# Designing a minibinder for stage V sporulation protein S

The binder covers a surface of bacterial stage V sporulation protein S where a helix and the loop leading into it lie beside a set of strands. Hydrophobic side chains line the area between helix and strands, with polar and charged groups nearby.

Target sequence: MNVLKIASTSEASAAAGAVANTFREVGMAELQAIGPKAVNQAVKSIAIARGYLASSGVDLFFTPAFVDVELNEETRTGIRFTVRSRTPALVLRPRHKGGEPPPPRETHAAQAEEWKDI

Starting minibinder, 66 residues: SSSDDDDDDDIDELASFLADTMNTAGKGVTPEELEAFRSVARSAKKNGVDEDTIFAAGFKYFFSRS

Predicted structure:
Amino acid sequence: MNVLKIASTSEASAAAGAVANTFREVGMAELQAIGPKAVNQAVKSIAIARGYLASSGVDLFFTPAFVDVELNEETRTGIRFTVRSRTPALVLRPRHKGGEPPPPRETHAAQAEEWKDI
Amino acid sequence: SSSDDDDDDDIDELASFLADTMNTAGKGVTPEELEAFRSVARSAKKNGVDEDTIFAAGFKYFFSRS
Repeated sequence: MNVLKIASTSEASAAAGAVANTFREVGMAELQAIGPKAVNQAVKSIAIARGYLASSGVDLFFTPAFVDVELNEETRTGIRFTVRSRTPALVLRPRHKGGEPPPPRETHAAQAEEWKDI
Repeated sequence: SSSDDDDDDDIDELASFLADTMNTAGKGVTPEELEAFRSVARSAKKNGVDEDTIFAAGFKYFFSRS
């Protein structure tokens, strides 16, 4: 499993494509960023990828952790992002309860677009 | 720069990135929280902590606090 290294000069939309592709292949993704600009880009990339995957019923979230990275014999502190989905790829409403009619349901894509607009 | 005002400009930039990043993550920070970050960041910078570490610590703290 490859960690996606996000630089301050990375384009968030291009990195988002890599996040979405990794998630589709592996079921999770990991990103690593050092410094304010790179961390900002990493979070934006995850937000954009969440939008790309929303139509598939995926609701991405991330957990951050500190990571020490050796760079040119220097140790720098960054953030590793572990990206997973809160829900299975498709949310199925449980219909177990005595055949109750399901409520009408809506807006998975709208939720993803809303998150992306922040 | 070397003056208190110039150090405040560097700290303001870190805080601005932090606020933007937290808003993007859906976890906005209040002005009071951001001011606390600026105070801690200013002290840390005076003690020789690099800006990458200051930012990472701030991000992790605010991301985890609620």

All structures and binding outcomes described here are computed, not measured.

Binder helix 1 runs along the target helix, meeting Pro36, Lys37, Asn40, Val43 and Lys44. Binder helix 3 reaches from the target loop at Ile34 and Gly35 across to strand residues including Phe62, Pro64, Phe66 and Ile79. Each step makes one or more substitutions in the parent sequence, the best binder so far, which is replaced only when a variant improves on it.

## Binder helix 2 and the contacts around target Pro36

Step 1. What does E32R do in binder helix 2?

Result: Predicted binding is essentially unchanged. Neither glutamate nor arginine makes a lasting target contact here, which probably explains why reversing the charge is tolerated. Binder Leu14 settles against target Pro36, with no evident benefit.

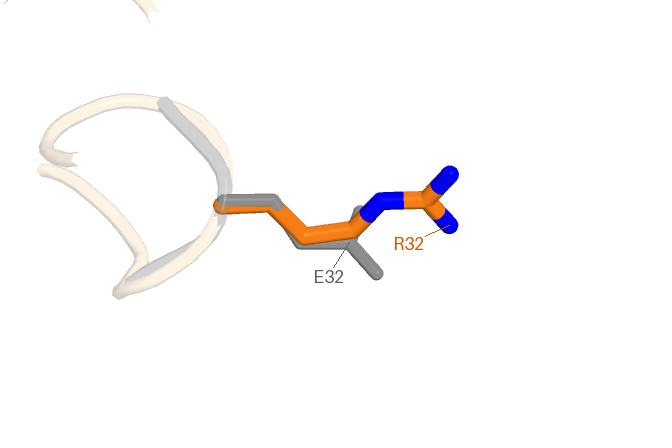
E32R, with the old side chain gray and the new one orange; target residues, blue in the close-ups, are too distant to appear here. Here and below, any dashes link polar atoms that lie close in one sampled model; only those that persist from model to model count as bonds in the text.

Step 2. How does F55R in helix 3 affect binding?

Result: It is predicted to weaken binding greatly. Binder Phe55 rests on target Pro36 and Val39, whereas the arginine variant cannot be placed reliably on the target. A flexible, charged side chain is probably a poor match for this nonpolar patch.

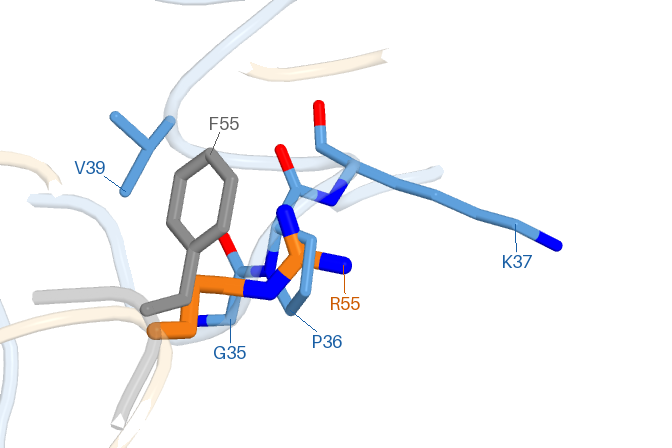
F55R overlaid on the parent's pose, beside target Gly35, Pro36, Lys37 and Val39.

Step 3. What happens with L14P/F55R, which adds a helix 1 substitution?

Result: Predicted binding is again much weaker, with no dependable bound arrangement. Binder Leu14 only grazes target Pro36 in the parent. Proline can disrupt a helix, but F55R alone already causes a large loss, so the proline's own effect is unknown.

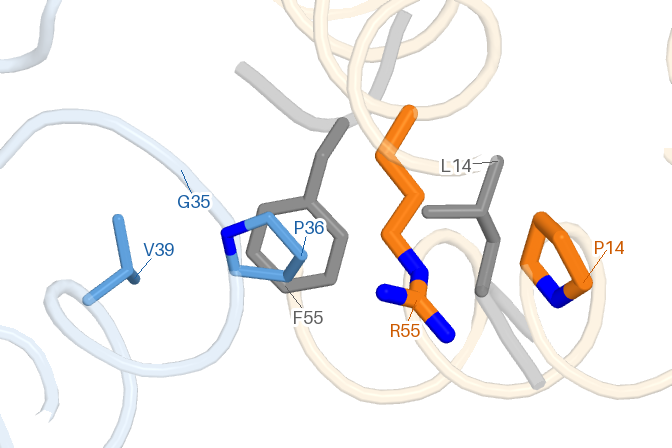
L14P/F55R, shown with target Gly35, Pro36 and Val39.

## Threonines facing the target helix and strands

Step 4. How does T21R/A57M, in helices 1 and 3, compare with the parent sequence?

Result: The pair is predicted to weaken binding sharply. Binder Thr21 hydrogen-bonds to target Asn40 and lies against Val43, while binder Ala57 just brushes target Phe66. The variant's position is uncertain. Losing the hydrogen bond or crowding in longer side chains could be responsible.

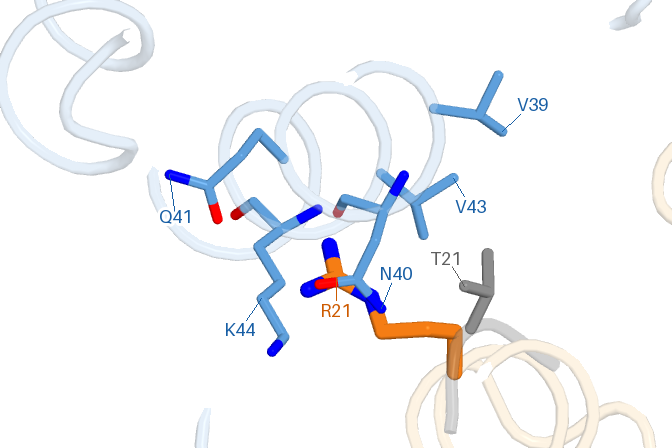
T21R overlaid on the parent's pose, near target Asn40, Val43 and Lys44.

Step 5. What follows from T53V in helix 3?

Result: Computed binding stays about level, so the parent keeps its threonine. Swapping the hydroxyl for a methyl group turns a glancing contact with target Thr77 into a fuller one, and binder Leu14 closes on target Pro36. Added contact need not mean a better design.

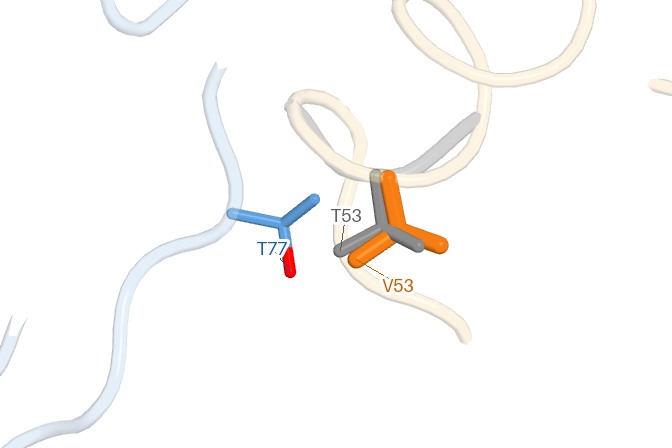
T53V beside target Thr77.

Step 6. What is the effect of T21I/T24S in helix 1?

Result: Predicted binding weakens severely, and no clear binding mode emerges. Isoleucine cannot make binder Thr21's side-chain hydrogen bond to target Asn40. Serine offers less surface than binder Thr24 for contact with target Val43 and Lys44. Either loss could matter.

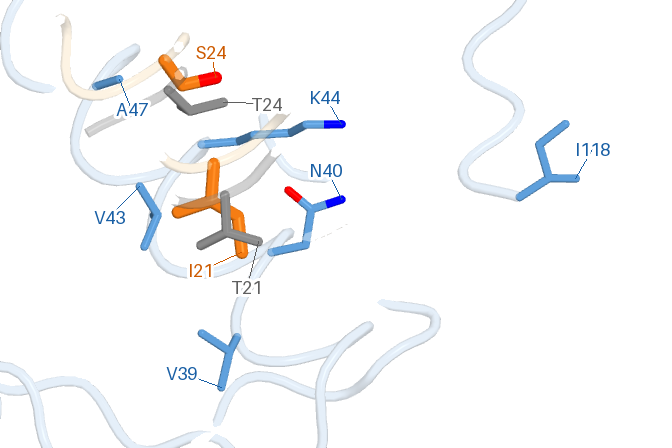
T21I/T24S among target Asn40, Val43, Lys44 and Ala47.

## The phenylalanines of binder helix 3

Step 7. How does S39R/F59L fare?

Result: It is predicted to weaken binding. Binder Phe59 nestles among target Val43, Phe62, Pro64, Ile79 and Phe81, but leucine retains only Ile79. Binder Lys60 also loses target Pro64, although binder Leu14 gains Pro36 on the target helix. Position 39 in helix 2 has no persistent target contact before or after, so an underfilled pocket is the likelier cause, though this pair cannot prove it.

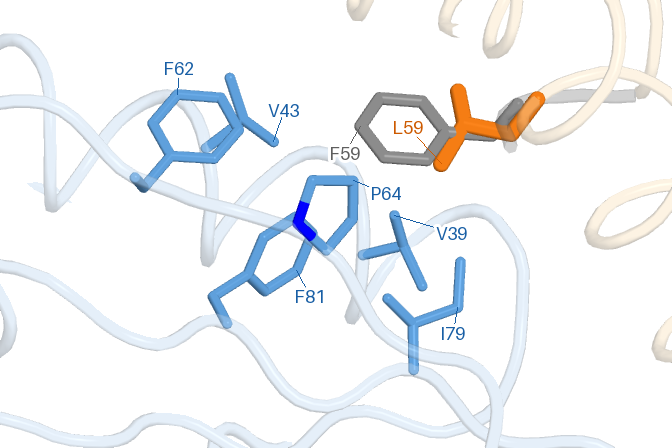
F59L amid target Val43, Phe62, Pro64, Ile79 and Phe81.

Step 8. What happens when F55L/F63L replaces two rings with leucines?

Result: Binding is predicted to be far weaker, and the complex is poorly defined. In the parent, binder Phe55 covers target Pro36 and Val39, and binder Phe63 covers target Phe62 and Pro64. Leucine remains hydrophobic but may not reproduce those broad, flat contacts.

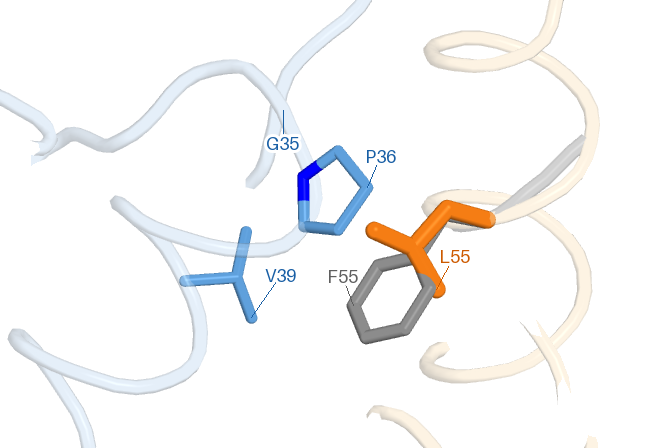
The F55L substitution of this pair, overlaid on the parent's pose near target Gly35, Pro36 and Val39.

Step 9. What does F55L do alone?

Result: This too is predicted to weaken binding greatly. Even with binder Phe63 intact, the variant finds no convincing placement. The patch at target Pro36 and Val39 appears to need the ring's size or shape as well as its hydrophobicity.

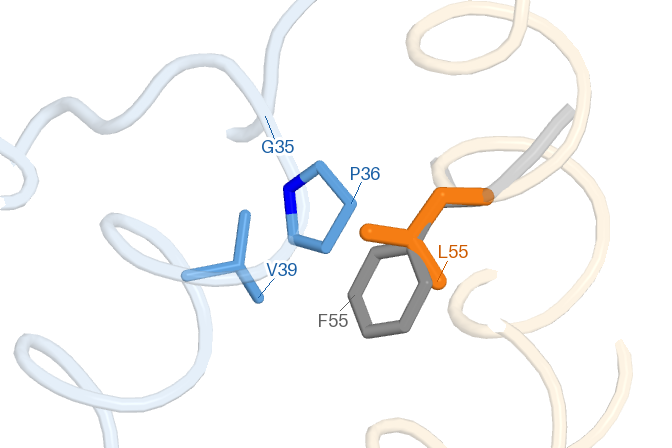
F55L alone, overlaid on the parent's pose by target Gly35, Pro36 and Val39.

Step 10. How does binding respond to F59V?

Result: A large weakening is predicted, with no trustworthy bound structure. Short, branched valine probably cannot span the pocket from target Val43 to Phe62 and Phe81 as phenylalanine does. This fits the milder loss seen with the leucine variant in step 7.

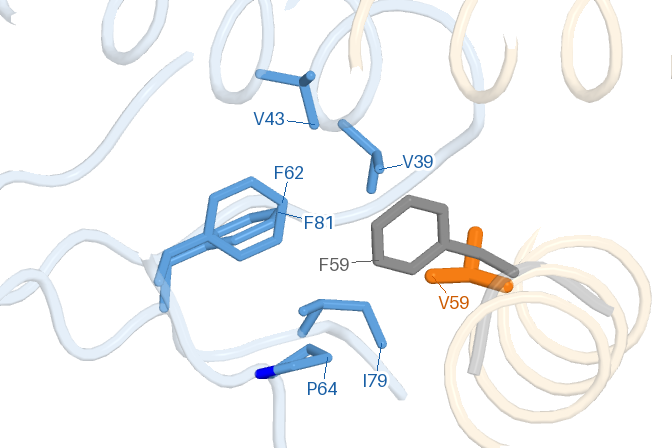
F59V overlaid on the parent's pose, among target Val43, Phe62, Pro64, Ile79 and Phe81.

## The interface edges and binder helix 2

Step 11. What comes of T24I/K60I, in helices 1 and 3?

Result: The pair is predicted to strengthen binding, and this variant becomes the parent sequence. Binder Ile24 keeps threonine's contacts with target Val43 and Lys44. Binder Ile60 keeps lysine's contacts with target Pro64 and Phe66 and adds Ala65. Elsewhere, binder Leu14 engages target Pro36, while binder Asp20 loses its salt bridge to target Lys44. Better nonpolar packing plausibly outweighs that loss, but neither substitution can be credited separately.

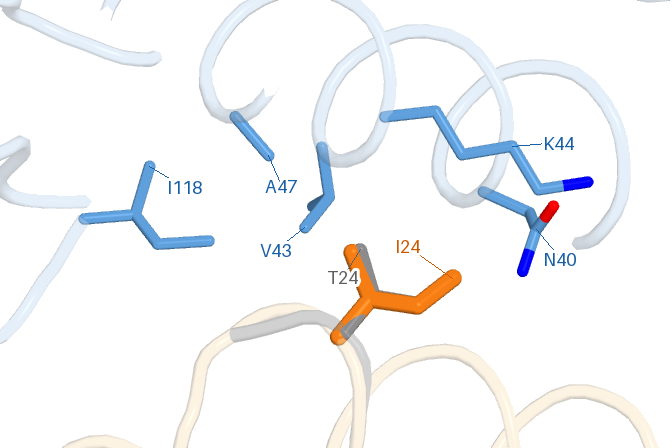
T24I beside target Asn40, Val43, Lys44 and Ala47.

Step 12. What does N47R do in helix 2?

Result: It makes little difference to predicted binding and is not kept. Neither asparagine nor arginine holds a contact with the target from this position.

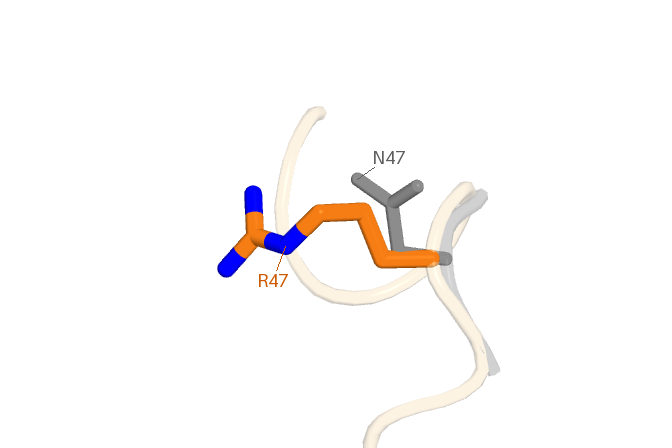
N47R, with no target residue near enough to show.

Step 13. How does D52L/F63M in helix 3 turn out?

Result: It is predicted to weaken binding drastically, leaving the binder's placement unresolved. Binder Asp52 sits against target Ile34 and Gly35 and forms a salt bridge with Arg76, which leucine cannot do. Methionine removes the binder's ring from target Phe62 and Pro64. The two effects cannot be separated.

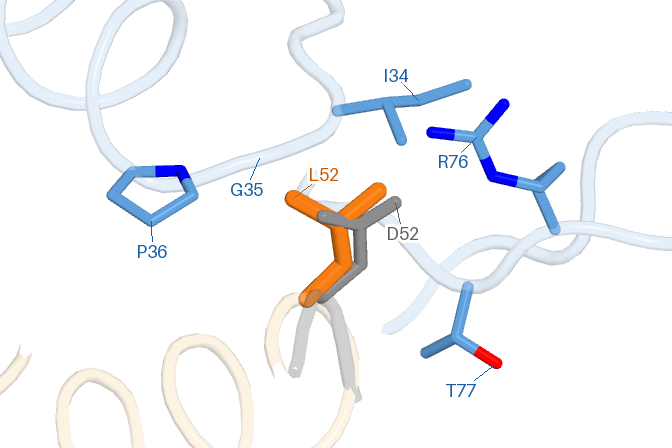
D52L overlaid on the parent's pose, near target Ile34, Gly35 and Arg76.

Step 14. What is the effect of A44R in helix 2?

Result: It is predicted to strengthen binding and joins T24I/K60I in the parent sequence. Neither alanine nor arginine touches the target consistently here. Binder Thr21 gains packing against target Asn40, but the contacts do not really explain the improvement.

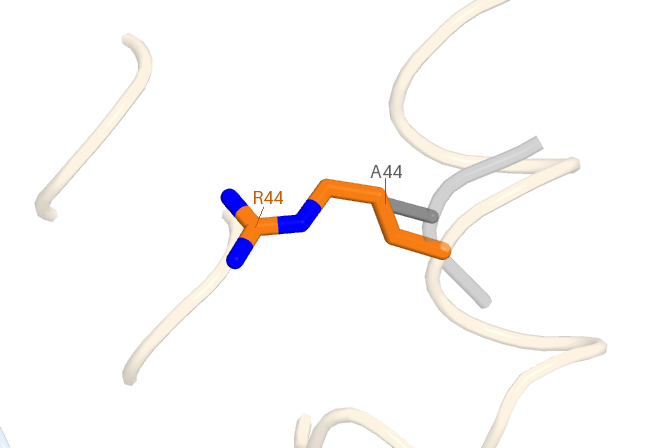
A44R, with no target residue close enough to appear.

## Along the target helix and adjoining strands

Step 15. What happens with F17Y/A25K in helix 1?

Result: Predicted binding becomes much weaker, and no reliable fit is found. Binder Phe17 lies over target Pro36, Lys37 and Asn40, and binder Ala25 meets target Phe62. The added hydroxyl, the long charged lysine, or both may be hard to accommodate.

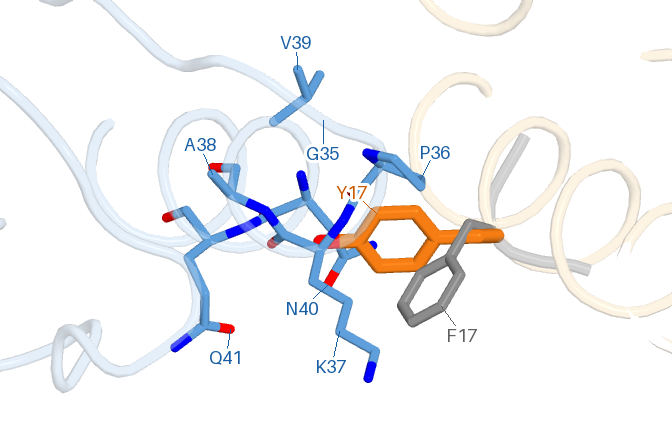
F17Y overlaid on the parent's pose, near target Pro36, Lys37 and Asn40.

Step 16. How does F55S/A56L in helix 3 compare with the parent sequence?

Result: These substitutions are predicted to weaken binding severely, with no well-defined complex. Serine takes the ring away from target Pro36 and Val39, while leucine may crowd target Phe66 and Ile79, where binder Ala56 fits. Given the earlier losses at binder position 55, this says little about A56L itself.

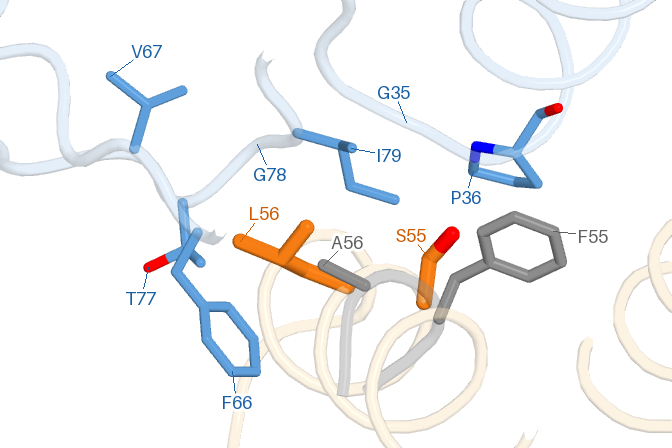
F55S/A56L overlaid on the parent's pose, near target Pro36, Phe66 and Ile79.

Step 17. What does T21Y do in helix 1?

Result: Binding is predicted to weaken greatly, and the variant has no settled position. Binder Thr21 fits against target Asn40 and Val43 and hydrogen-bonds to the former. Tyrosine also has a hydroxyl, but carries it on a ring that is probably too bulky for this site.

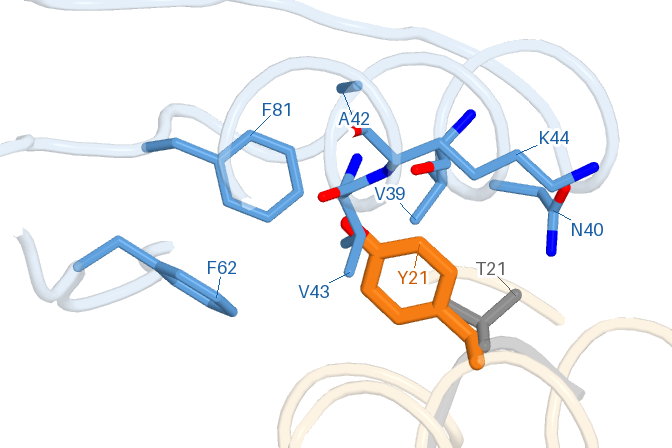
T21Y overlaid on the parent's pose, near target Asn40, Val43, Phe62 and Phe81.

## The whole interface

The best design carries T24I/A44R/K60I and is predicted to bind far more strongly than the starting design.

Final sequence: SSSDDDDDDDIDELASFLADTMNIAGKGVTPEELEAFRSVARSRKKNGVDEDTIFAAGFIYFFSRS

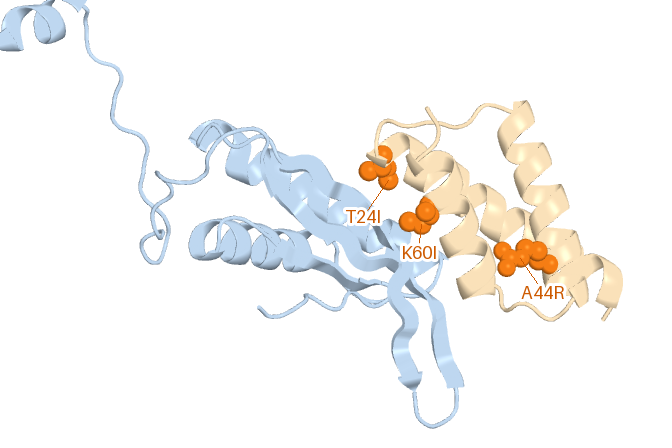
The final complex, with the target pale blue, the binder pale orange and the T24I/A44R/K60I side chains as orange spheres.

The predictions favor an aromatic core on binder helix 3: Phe55 against target Pro36 and Val39, and Phe59 in the pocket between the target's helix and strands. Binder Phe17 and Phe63 extend this surface, and the small Ala25 and Ala56 fit against the strands, although these four are changed only in pairs.

Among polar contacts, they favor the compact binder Thr21, which joins Asp20 in hydrogen-bonding to target Asn40. With less direct evidence, they also favor binder Asp52 opposite target Arg76. Isoleucines at binder positions 24 and 60 help as a pair, and binder Arg44 helps for unclear reasons, whereas arginine at position 32 or 47 brings no gain.

The changes to avoid, on these predictions, are shrinking binder Phe55 or Phe59, putting a charged arginine at position 55, and replacing Thr21 with a bulkier side chain.